Fitting an Antibody to a Helical Surface of an Anti-Sigma Factor Antagonist

A surface that mixes nonpolar side chains with acids and amides poses a chemical problem: a binder gains by shielding the former from water, but pays for burying the latter without partners. The largely helical site considered here, on an anti-sigma factor antagonist from Chloroflexota, is such a surface. The binder is an antibody Fv. All structures and outcomes below are computed predictions, and none is a laboratory measurement.

Target sequence: MITLKHYPVSEKSAVVVMGGQLDADGCRQIELPLWEIIQQYPGSQLVIDLTYVNYLSSFAVGFLVEACGTVMQYGGKMSISNPQPHVYETLYLNGADMVIPIYESYKAALADGQYS

Starting antibody: VH: DVQLQESGPSLVKPSQTLSLTCSVTGDSVTRQHWSWIRKFPGNRLEYMGYVRYDGSAYYNPSLKSRISITRDTSKNQYYLDLNSVTTEDTATYYCANFHLEYWGQGTLVTVSA VL: DIVLTQSPATLSVTPGNSVSLSCRASQSVMFLLHWYQQKSHESPRLLIKAISFRASGIPSRFSGSGSGTDFTLSINSVETEDFGMYFCQQRFGDPATFGGGTKLEIK

The predicted pose of the binder on its target:
Amino acid sequence: MITLKHYPVSEKSAVVVMGGQLDADGCRQIELPLWEIIQQYPGSQLVIDLTYVNYLSSFAVGFLVEACGTVMQYGGKMSISNPQPHVYETLYLNGADMVIPIYESYKAALADGQYS
Amino acid sequence: DVQLQESGPSLVKPSQTLSLTCSVTGDSVTRQHWSWIRKFPGNRLEYMGYVRYDGSAYYNPSLKSRISITRDTSKNQYYLDLNSVTTEDTATYYCANFHLEYWGQGTLVTVSA
Amino acid sequence: DIVLTQSPATLSVTPGNSVSLSCRASQSVMFLLHWYQQKSHESPRLLIKAISFRASGIPSRFSGSGSGTDFTLSINSVETEDFGMYFCQQRFGDPATFGGGTKLEIK
């Protein structure tokens, strides 16, 4: 089962927590809700926390990269936090780290003055 | 900054093994995967394979029986060995990181008798 | 292997004019399509990653677009330093493959 929740941190930042299996079906289930969340935080930092994601397909990497592009089009920033090791490997092998910064924790992502 | 530099012989005879070294500075060979690519005369590029951060390797199936990619973590280097070369292996050889963001300068290796 | 077909093979242009370079994949490569520039006696330089994201230090006159199997590198107002070879590269399929290149030359 796929889950999606979001938690505002400031007027210009939020953490979006995903959980479960993020495959093509999971991405279809959260696509509209994720779009709605992105629209709630225009020009903002969105941290996609993957702590509770137990599986990430190559399709889902493309979904996240597309979401990153959308956030940037509205003047915001997207980053990823705390993927499990096998999820991180999928992100790396599919090149997500080339466009989406990846952090060990959502706190590290929020604190980052080095990634503008 | 990550920098890569190829080294090795510029001339290899047919049937011999082509052996090249890539020296990495600014990052550790244990921190990512590292690639070899070659460019043939006529501007055709071929991805040859990579060594993983754990020392295992992936090889392009077209080269699988002839290729070996290894590393030495104490020297921060990784290596290409290509066995049983022919004149068709004449190319400029590049090392690069996994995502091909940083490339070495390239080294031309000519295979001729 | 996924074949990347680049067209045209050679493109002659007067500096100041704009150009588009085509890359067509034999099957979908999703977002894993990258563009490289290689000038004479230099190593390839990453220009555009993941279809449309400019690499660090790449001028804004370079842009990428496309989806699925059809991709375009655009250069708005070509400058003299832009002449050279351009390659597309995919990593969705195994092995990774490159296109045959487009040579951009002065008209």
């Amino acid at each position: 089962m796929i889950t999606l929740k979001h938690y505002p941190v400031s007027e210009k930042s939020a953490v979006v927590v995903m959980g479960g299996q993020l495959d093509a079906d999971g991405c279809r289930q959260i696509e509209l809700p994720l779009w709605e969340i992105i629209q709630q935080y225009p020009g903002s930092q969105l941290v996609i926390d993957l702590t509770y994601v137990n599986y990430l397909s190559s399709f889902a990497v493309g979904f996240l990269v597309e979401a990153c592009g959308t956030v940037m089009q509205y003047g915001g920033k997207m980053s990823i936090s705390n993927p499990q090791p096998h999820v991180y490997e999928t992100l790396y092998l599919n090149g997500a780290d080339m466009v989406i910064p990846i952090y060990e924790s959502y706190k590290a992502a929020l604190a980052d003055g080095q990634y503008s | 900054d990550v920098q890569l530099q190829e080294s090795g012989p510029s001339l290899v005879k047919p049937s011999q093994t082509l052996s090249l070294t890539c020296s990495v500075t600014g990052d550790s060979v244990t921190r990512q995967h590292w690639s070899w690519i070659r460019k043939f005369p006529g501007n055709r590029l071929e991805y040859m394979g990579y060594v993983r951060y754990d020392g295992s390797a992936y090889y392009n199936p077209s080269l699988k029986s002839r290729i070996s990619i290894t590393r030495d973590t104490s020297k921060n280097q990784y290596y290409l060995d290509l066995n049983s070369v022919t004149t068709e292996d004449t190319a400029t050889y590049y090392c690069a990181n996994f995502h091909l963001e940083y490339w070495g300068q390239g080294t031309l290796v000519t295979v001729s008798a | 292997d996924i074949v990347l077909t680049q067209s045209p093979a050679t493109l002659s242009v007067t500096p100041g004019n704009s150009v588009s370079l085509s890359c067509r994949a034999s099957q979908s490569v999703m977002f894993l399509l990258h563009w490289y520039q290689q000038k004479s006696h230099e190593s390839p330089r990453l220009l555009i990653k993941a279809i449309s994201f400019r690499a660090s230090g790449i001028p804004s006159r370079f842009s990428g677009s496309g989806s699925g199997t059809d991709f375009t590198l655009s250069i708005n107002s070509v400058e003299t330093e832009d002449f050279g070879m351009y390659f597309c590269q995919q990593r969705f399929g195994d092995p990774a493959t490159f296109g045959g290149g487009t040579k951009l030359e002065i008209k």

Numbering is sequential along each chain. Antibody residues are marked heavy or light, and all others belong to the target. At the start, heavy His33, Phe98 and His99 gather around Tyr92, while heavy Tyr53 hydrogen-bonds to Glu89. Light Phe31 and Phe53 lie along the helical stretch from Val61 to Met72, light Leu32 meets Asn94, and light His34 and Lys49 rest against Met98. Each step modifies the best design so far, called the parent.

Step 1. For heavy H99K, the predicted binding verdict is strongly unfavorable. In the parent, the histidine lies against Tyr92 and Met98 and hydrogen-bonds to both Asp97 and the Tyr92 backbone. The lysine variant cannot be placed reliably on the target. Lysine could in principle pair with an aspartate, but a flexible chain probably cannot replace a ring that combines packing with directed hydrogen bonds. The histidine stays.

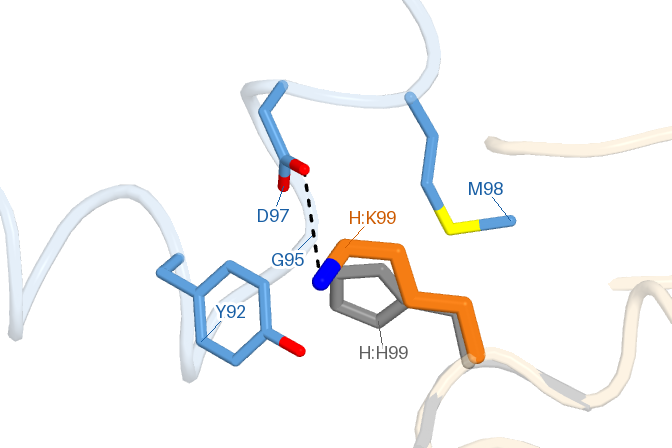
Heavy H99K beside target Tyr92, Gly95, Asp97 and Met98, with the old side chain gray, the new one orange and target residues blue. Throughout, dashed lines are the polar contacts of just the one model drawn; a bond that most other predictions lack is treated as absent in the text.

Step 2. The takeaway for heavy Y53R/light L32V is that predicted binding improves. The arginine replaces a hydrogen bond to Glu89 with a salt bridge and also leans against Tyr92. The valine, shorter than the leucine it replaces, only grazes Asn94. Charge pairing is a tempting explanation, but this step cannot divide the credit. Both changes enter the parent.

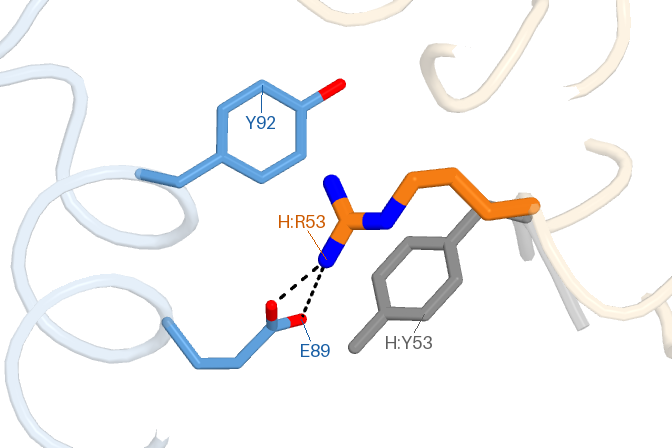
Heavy Y53R with target Glu89 and Tyr92.

Step 3. In the modelled complex, the heavy Q32E/F98L variant binds far less favorably than the parent. Heavy Gln32 only brushes Tyr92, whereas heavy Phe98 sits against both Tyr92 and Leu93. No dependable arrangement emerges for the variant, so the fault could lie with the lost ring, the added negative charge near an acidic site, or both. Neither change is kept.

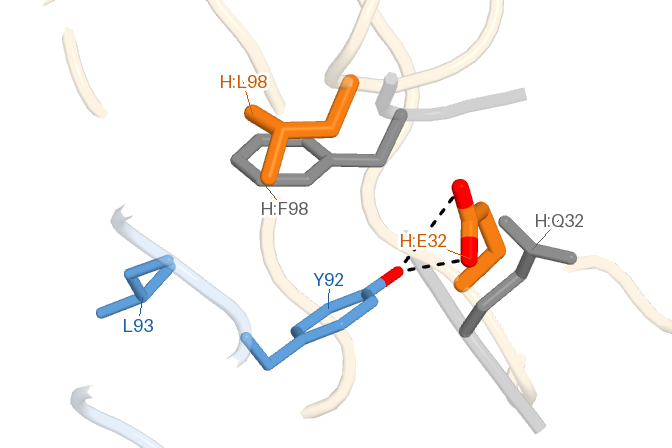
Heavy Q32E/F98L with target Tyr92 and Leu93.

Step 4. Looking at heavy F98Y/light K49R, the computed verdict is strongly unfavorable. Tyrosine adds a hydroxyl to the ring that contacts Tyr92 and Leu93. Arginine puts a broader group where lysine hydrogen-bonds to the Met98 backbone and touches Met98 and Val99. Either might crowd the interface, but the variant's position is too uncertain to tell. The parent stands.

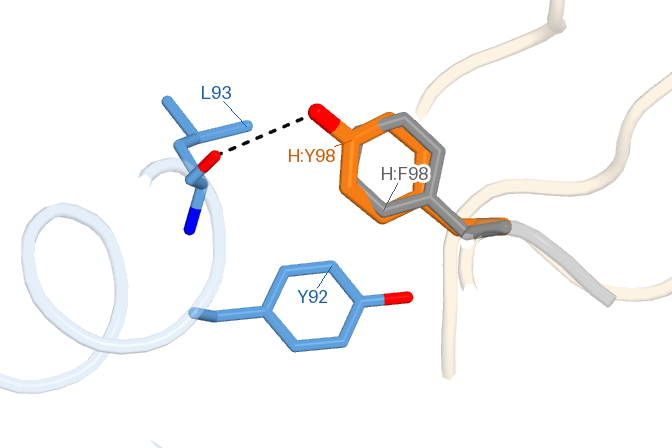
Heavy F98Y with target Tyr92 and Leu93.

Step 5. With heavy S56G, predicted binding holds steady. Neither serine nor glycine makes lasting contact with the target, so removing the small polar side chain appears to cost the interface little. The change offers no advantage and is left behind.

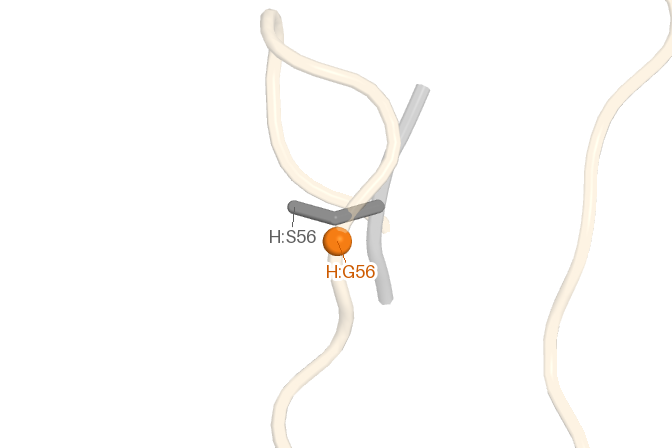
Heavy S56G, with no target residue near enough to be drawn.

Step 6. Modelled with the target, the light K49T variant binds less favorably than the parent. Threonine still touches Met98 but loses the hydrogen bond to its backbone and the contact with Val99. Light His34 also parts from Met98. This framework position probably benefits from the reach of lysine, which is retained.

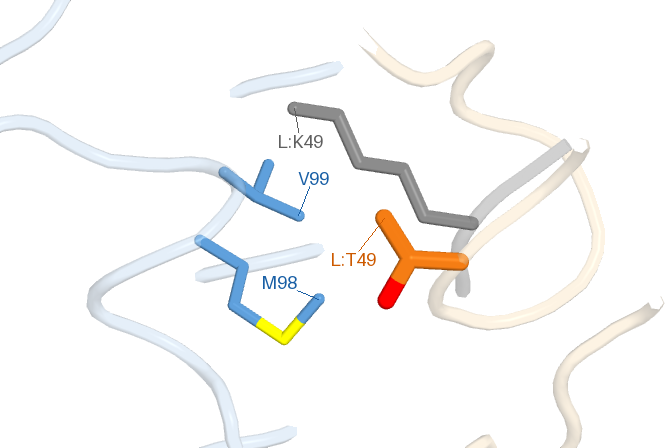
Light K49T with target Met98 and Val99.

Step 7. For heavy R53Y/F98W, the predicted verdict is strongly unfavorable. Restoring tyrosine turns the Glu89 salt bridge back into a hydrogen bond and gives up a contact with Tyr92. Tryptophan meets Tyr92 and Leu93 as phenylalanine does, though its larger ring may fit them less well. The two effects cannot be separated here, and both changes are dropped.

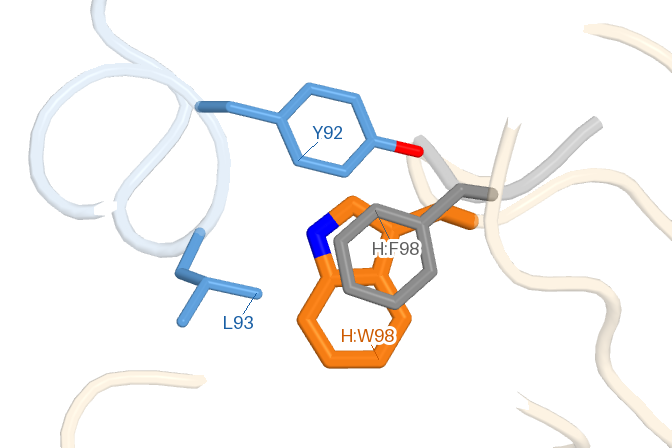
Heavy F98W with target Tyr92 and Leu93.

Step 8. The takeaway for light V32Y is that predicted binding deteriorates sharply. Tyrosine makes fuller contact with Asn94 than valine does, but neighboring light Phe31, which also touches Asn94 in the parent, now loses that contact. A bulky ring here plausibly competes with its neighbor for room. The parent keeps valine.

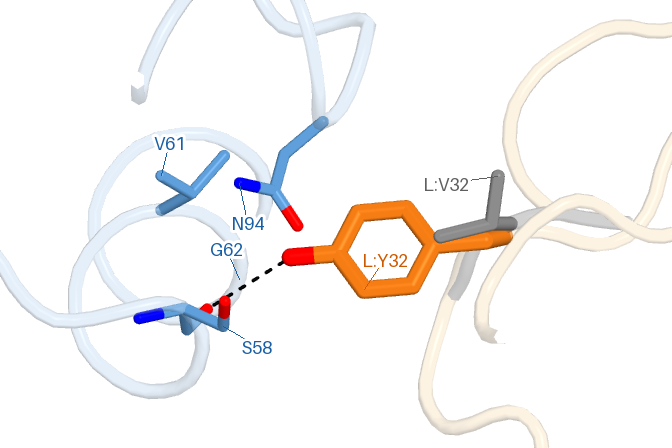
Light V32Y with target Ser58, Val61, Gly62 and Asn94.

Step 9. In the computed complex, the heavy R53T variant binds about as favorably as the parent. Threonine gives up both the Glu89 salt bridge and the packing against Tyr92, with nothing in their place. These contacts therefore seem to add little, perhaps because pairing the charges barely repays their loss of water. This cautions against crediting step 2 to the salt bridge. Arginine remains.

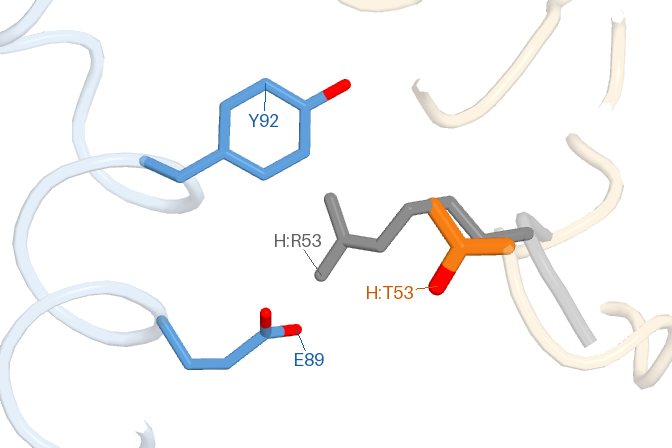
Heavy R53T with target Glu89 and Tyr92.

Step 10. Looking at light M30S, the predicted verdict is favorable. In the parent, methionine only skims Ser58 and Phe59, and serine makes no persistent contact at all. The contacts do not explain the gain, although a small polar residue may suit a peripheral position better than a long nonpolar one. Serine is carried forward.

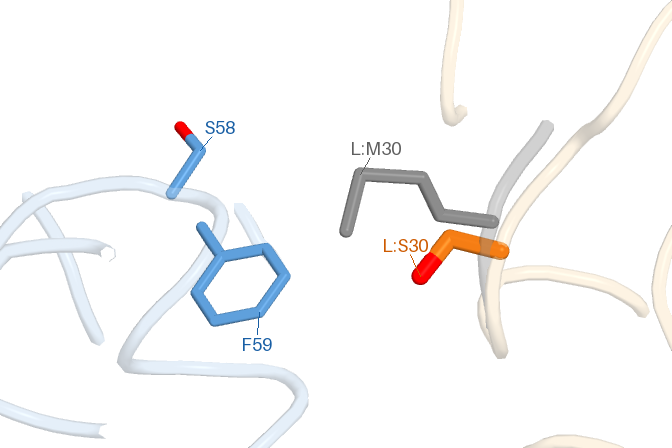
Light M30S with target Ser58 and Phe59.

Step 11. With light V32Q/S52K, computed binding improves. Glutamine lies against Asn94 and hydrogen-bonds to it, where valine hardly reaches; amides make good partners because each can both donate and accept. Lysine forms a salt bridge with Glu66 from a previously unengaged position. Together they apparently outweigh the loss of two parent contacts, a hydrogen bond from heavy His33 to Glu89 and the packing of light Lys49 against Val99. Both changes are adopted, with their separate shares unknown.

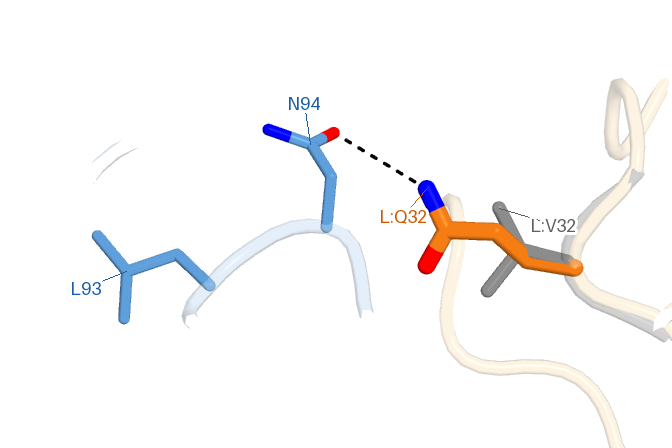
Light V32Q with target Leu93 and Asn94.

Step 12. The heavy R53K/H99I variant is predicted to bind far less favorably than the parent. It yields no trustworthy bound structure. Lysine preserves the charge that pairs with Glu89, whereas the isoleucine side chain cannot hydrogen-bond to Asp97 or the Tyr92 backbone. Steps 1 and 9 point to the missing histidine as the likelier cause. The pair is discarded.

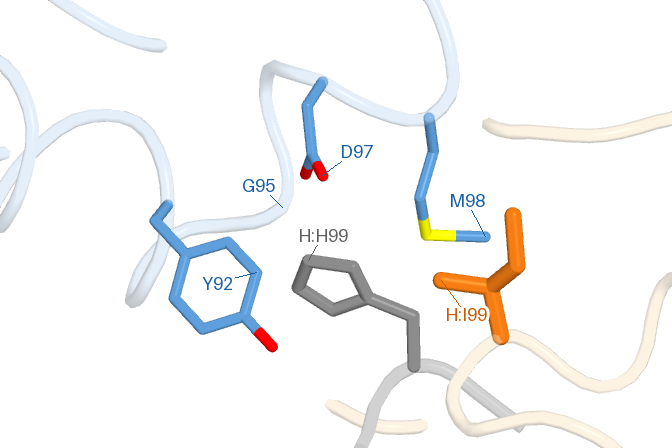
Heavy H99I with target Tyr92, Gly95, Asp97 and Met98.

Step 13. For light F31L/Q32D, the computed verdict is strongly unfavorable. Leucine keeps the contacts with Gly62 and Val65 and adds Glu66, but loses Val61 and Asn94. Aspartate, shorter than glutamine and charged, has no stable target contact. Asn94 thus loses both partners, which may account for the decline. The parent is unchanged.

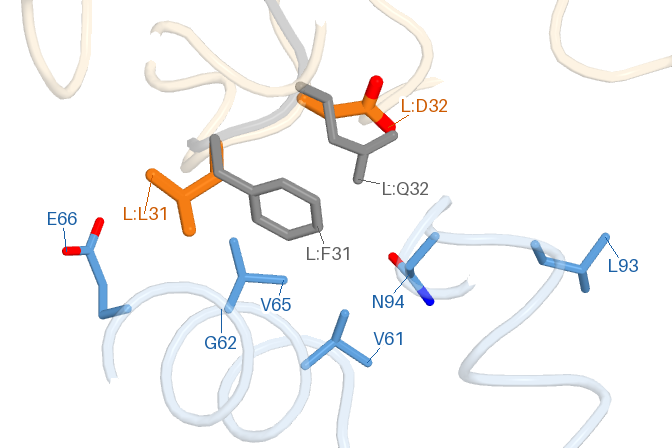
Light F31L/Q32D with target Val61, Gly62, Val65, Glu66, Leu93 and Asn94.

Step 14. The takeaway for light H34V is that predicted binding deteriorates greatly. Histidine rests against Met98, while valine falls short of the target. Heavy Glu101 also loses its contact with Met98, and a regained hydrogen bond from heavy His33 to Glu89 does not compensate. Enclosing the methionine appears important, and the histidine is kept.

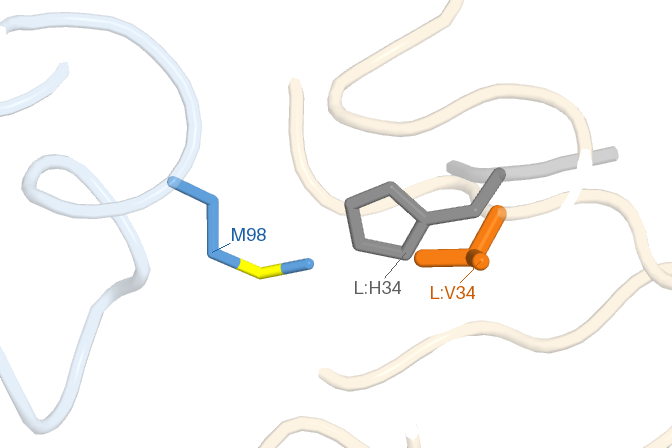
Light H34V with target Met98.

Step 15. In the modelled complex, the light F53E variant binds less favorably than the parent. Phenylalanine covers Val65, Gly69, Met72 and Val99, of which glutamate retains only Val99. Heavy His99 loses its bond to the Tyr92 backbone and heavy Glu101 leaves Met98, although contacts form elsewhere with Glu89, Gly95 and Asp97. A carboxylate is probably a poor cover for this nonpolar patch, and the ring stays.

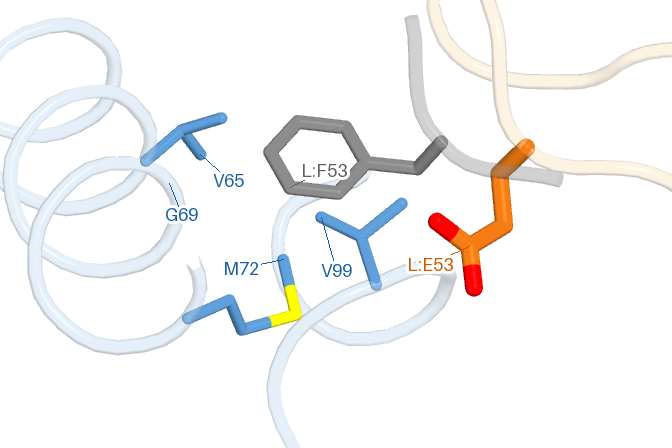
Light F53E with target Val65, Gly69, Met72 and Val99.

Step 16. Looking at heavy F98L/light Q32I, the predicted verdict is strongly unfavorable. Leucine still meets Tyr92 and Leu93, and isoleucine touches Asn94 without hydrogen-bonding to it. Heavy His99 gains contacts with Leu93 and Gly95 but loses its bond to Asp97. Aliphatic packing seems an inadequate substitute for the ring and the polar bonds, though neither change is isolated. Both are rejected.

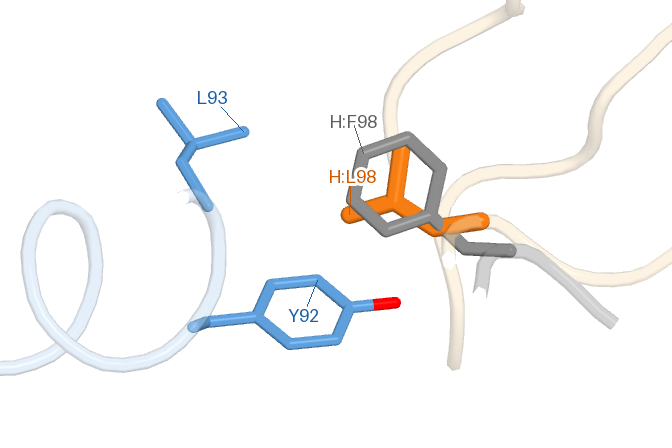
Heavy F98L with target Tyr92 and Leu93.

The best design overall is the one reached in step 11. Relative to the start it carries heavy Y53R and light M30S/L32Q/S52K, and it is predicted to bind far better, with a confidently modelled interface.

Final antibody: VH: DVQLQESGPSLVKPSQTLSLTCSVTGDSVTRQHWSWIRKFPGNRLEYMGYVRRDGSAYYNPSLKSRISITRDTSKNQYYLDLNSVTTEDTATYYCANFHLEYWGQGTLVTVSA VL: DIVLTQSPATLSVTPGNSVSLSCRASQSVSFQLHWYQQKSHESPRLLIKAIKFRASGIPSRFSGSGSGTDFTLSINSVETEDFGMYFCQQRFGDPATFGGGTKLEIK

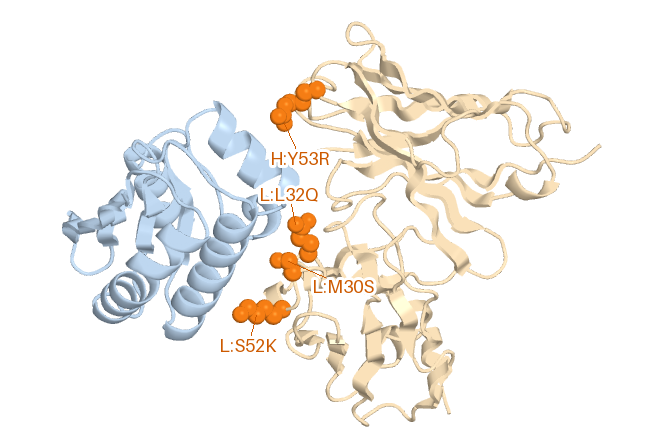
The whole final complex, with the target pale blue, the antibody pale orange and side chains that differ from the start as orange spheres.

The predictions favor a binder that surrounds Tyr92 and Met98 with rings and well-placed hydrogen bonds. On the heavy chain, this means keeping His33 and Phe98 against the target's Tyr92, with heavy His99 bridging its backbone and Asp97. Every variant that replaces heavy Phe98 fares much worse, though always alongside a second change. Met98 is best served by the ring of light His34 and the long side chain of light Lys49, and the nonpolar surface around Val65 by light Phe31 and Phe53.

Around this core, the predictions favor a small polar residue at light 30 and, taken together, an amide at light 32 facing Asn94 and a positive charge at light 52 facing Glu66. Heavy 53 and 56 tolerate smaller residues. The changes to avoid are a bulky ring at light 32, an acid at light 53, shortened side chains at light 34 or 49, and replacement of heavy His99, even by a residue whose charge seems to suit the target.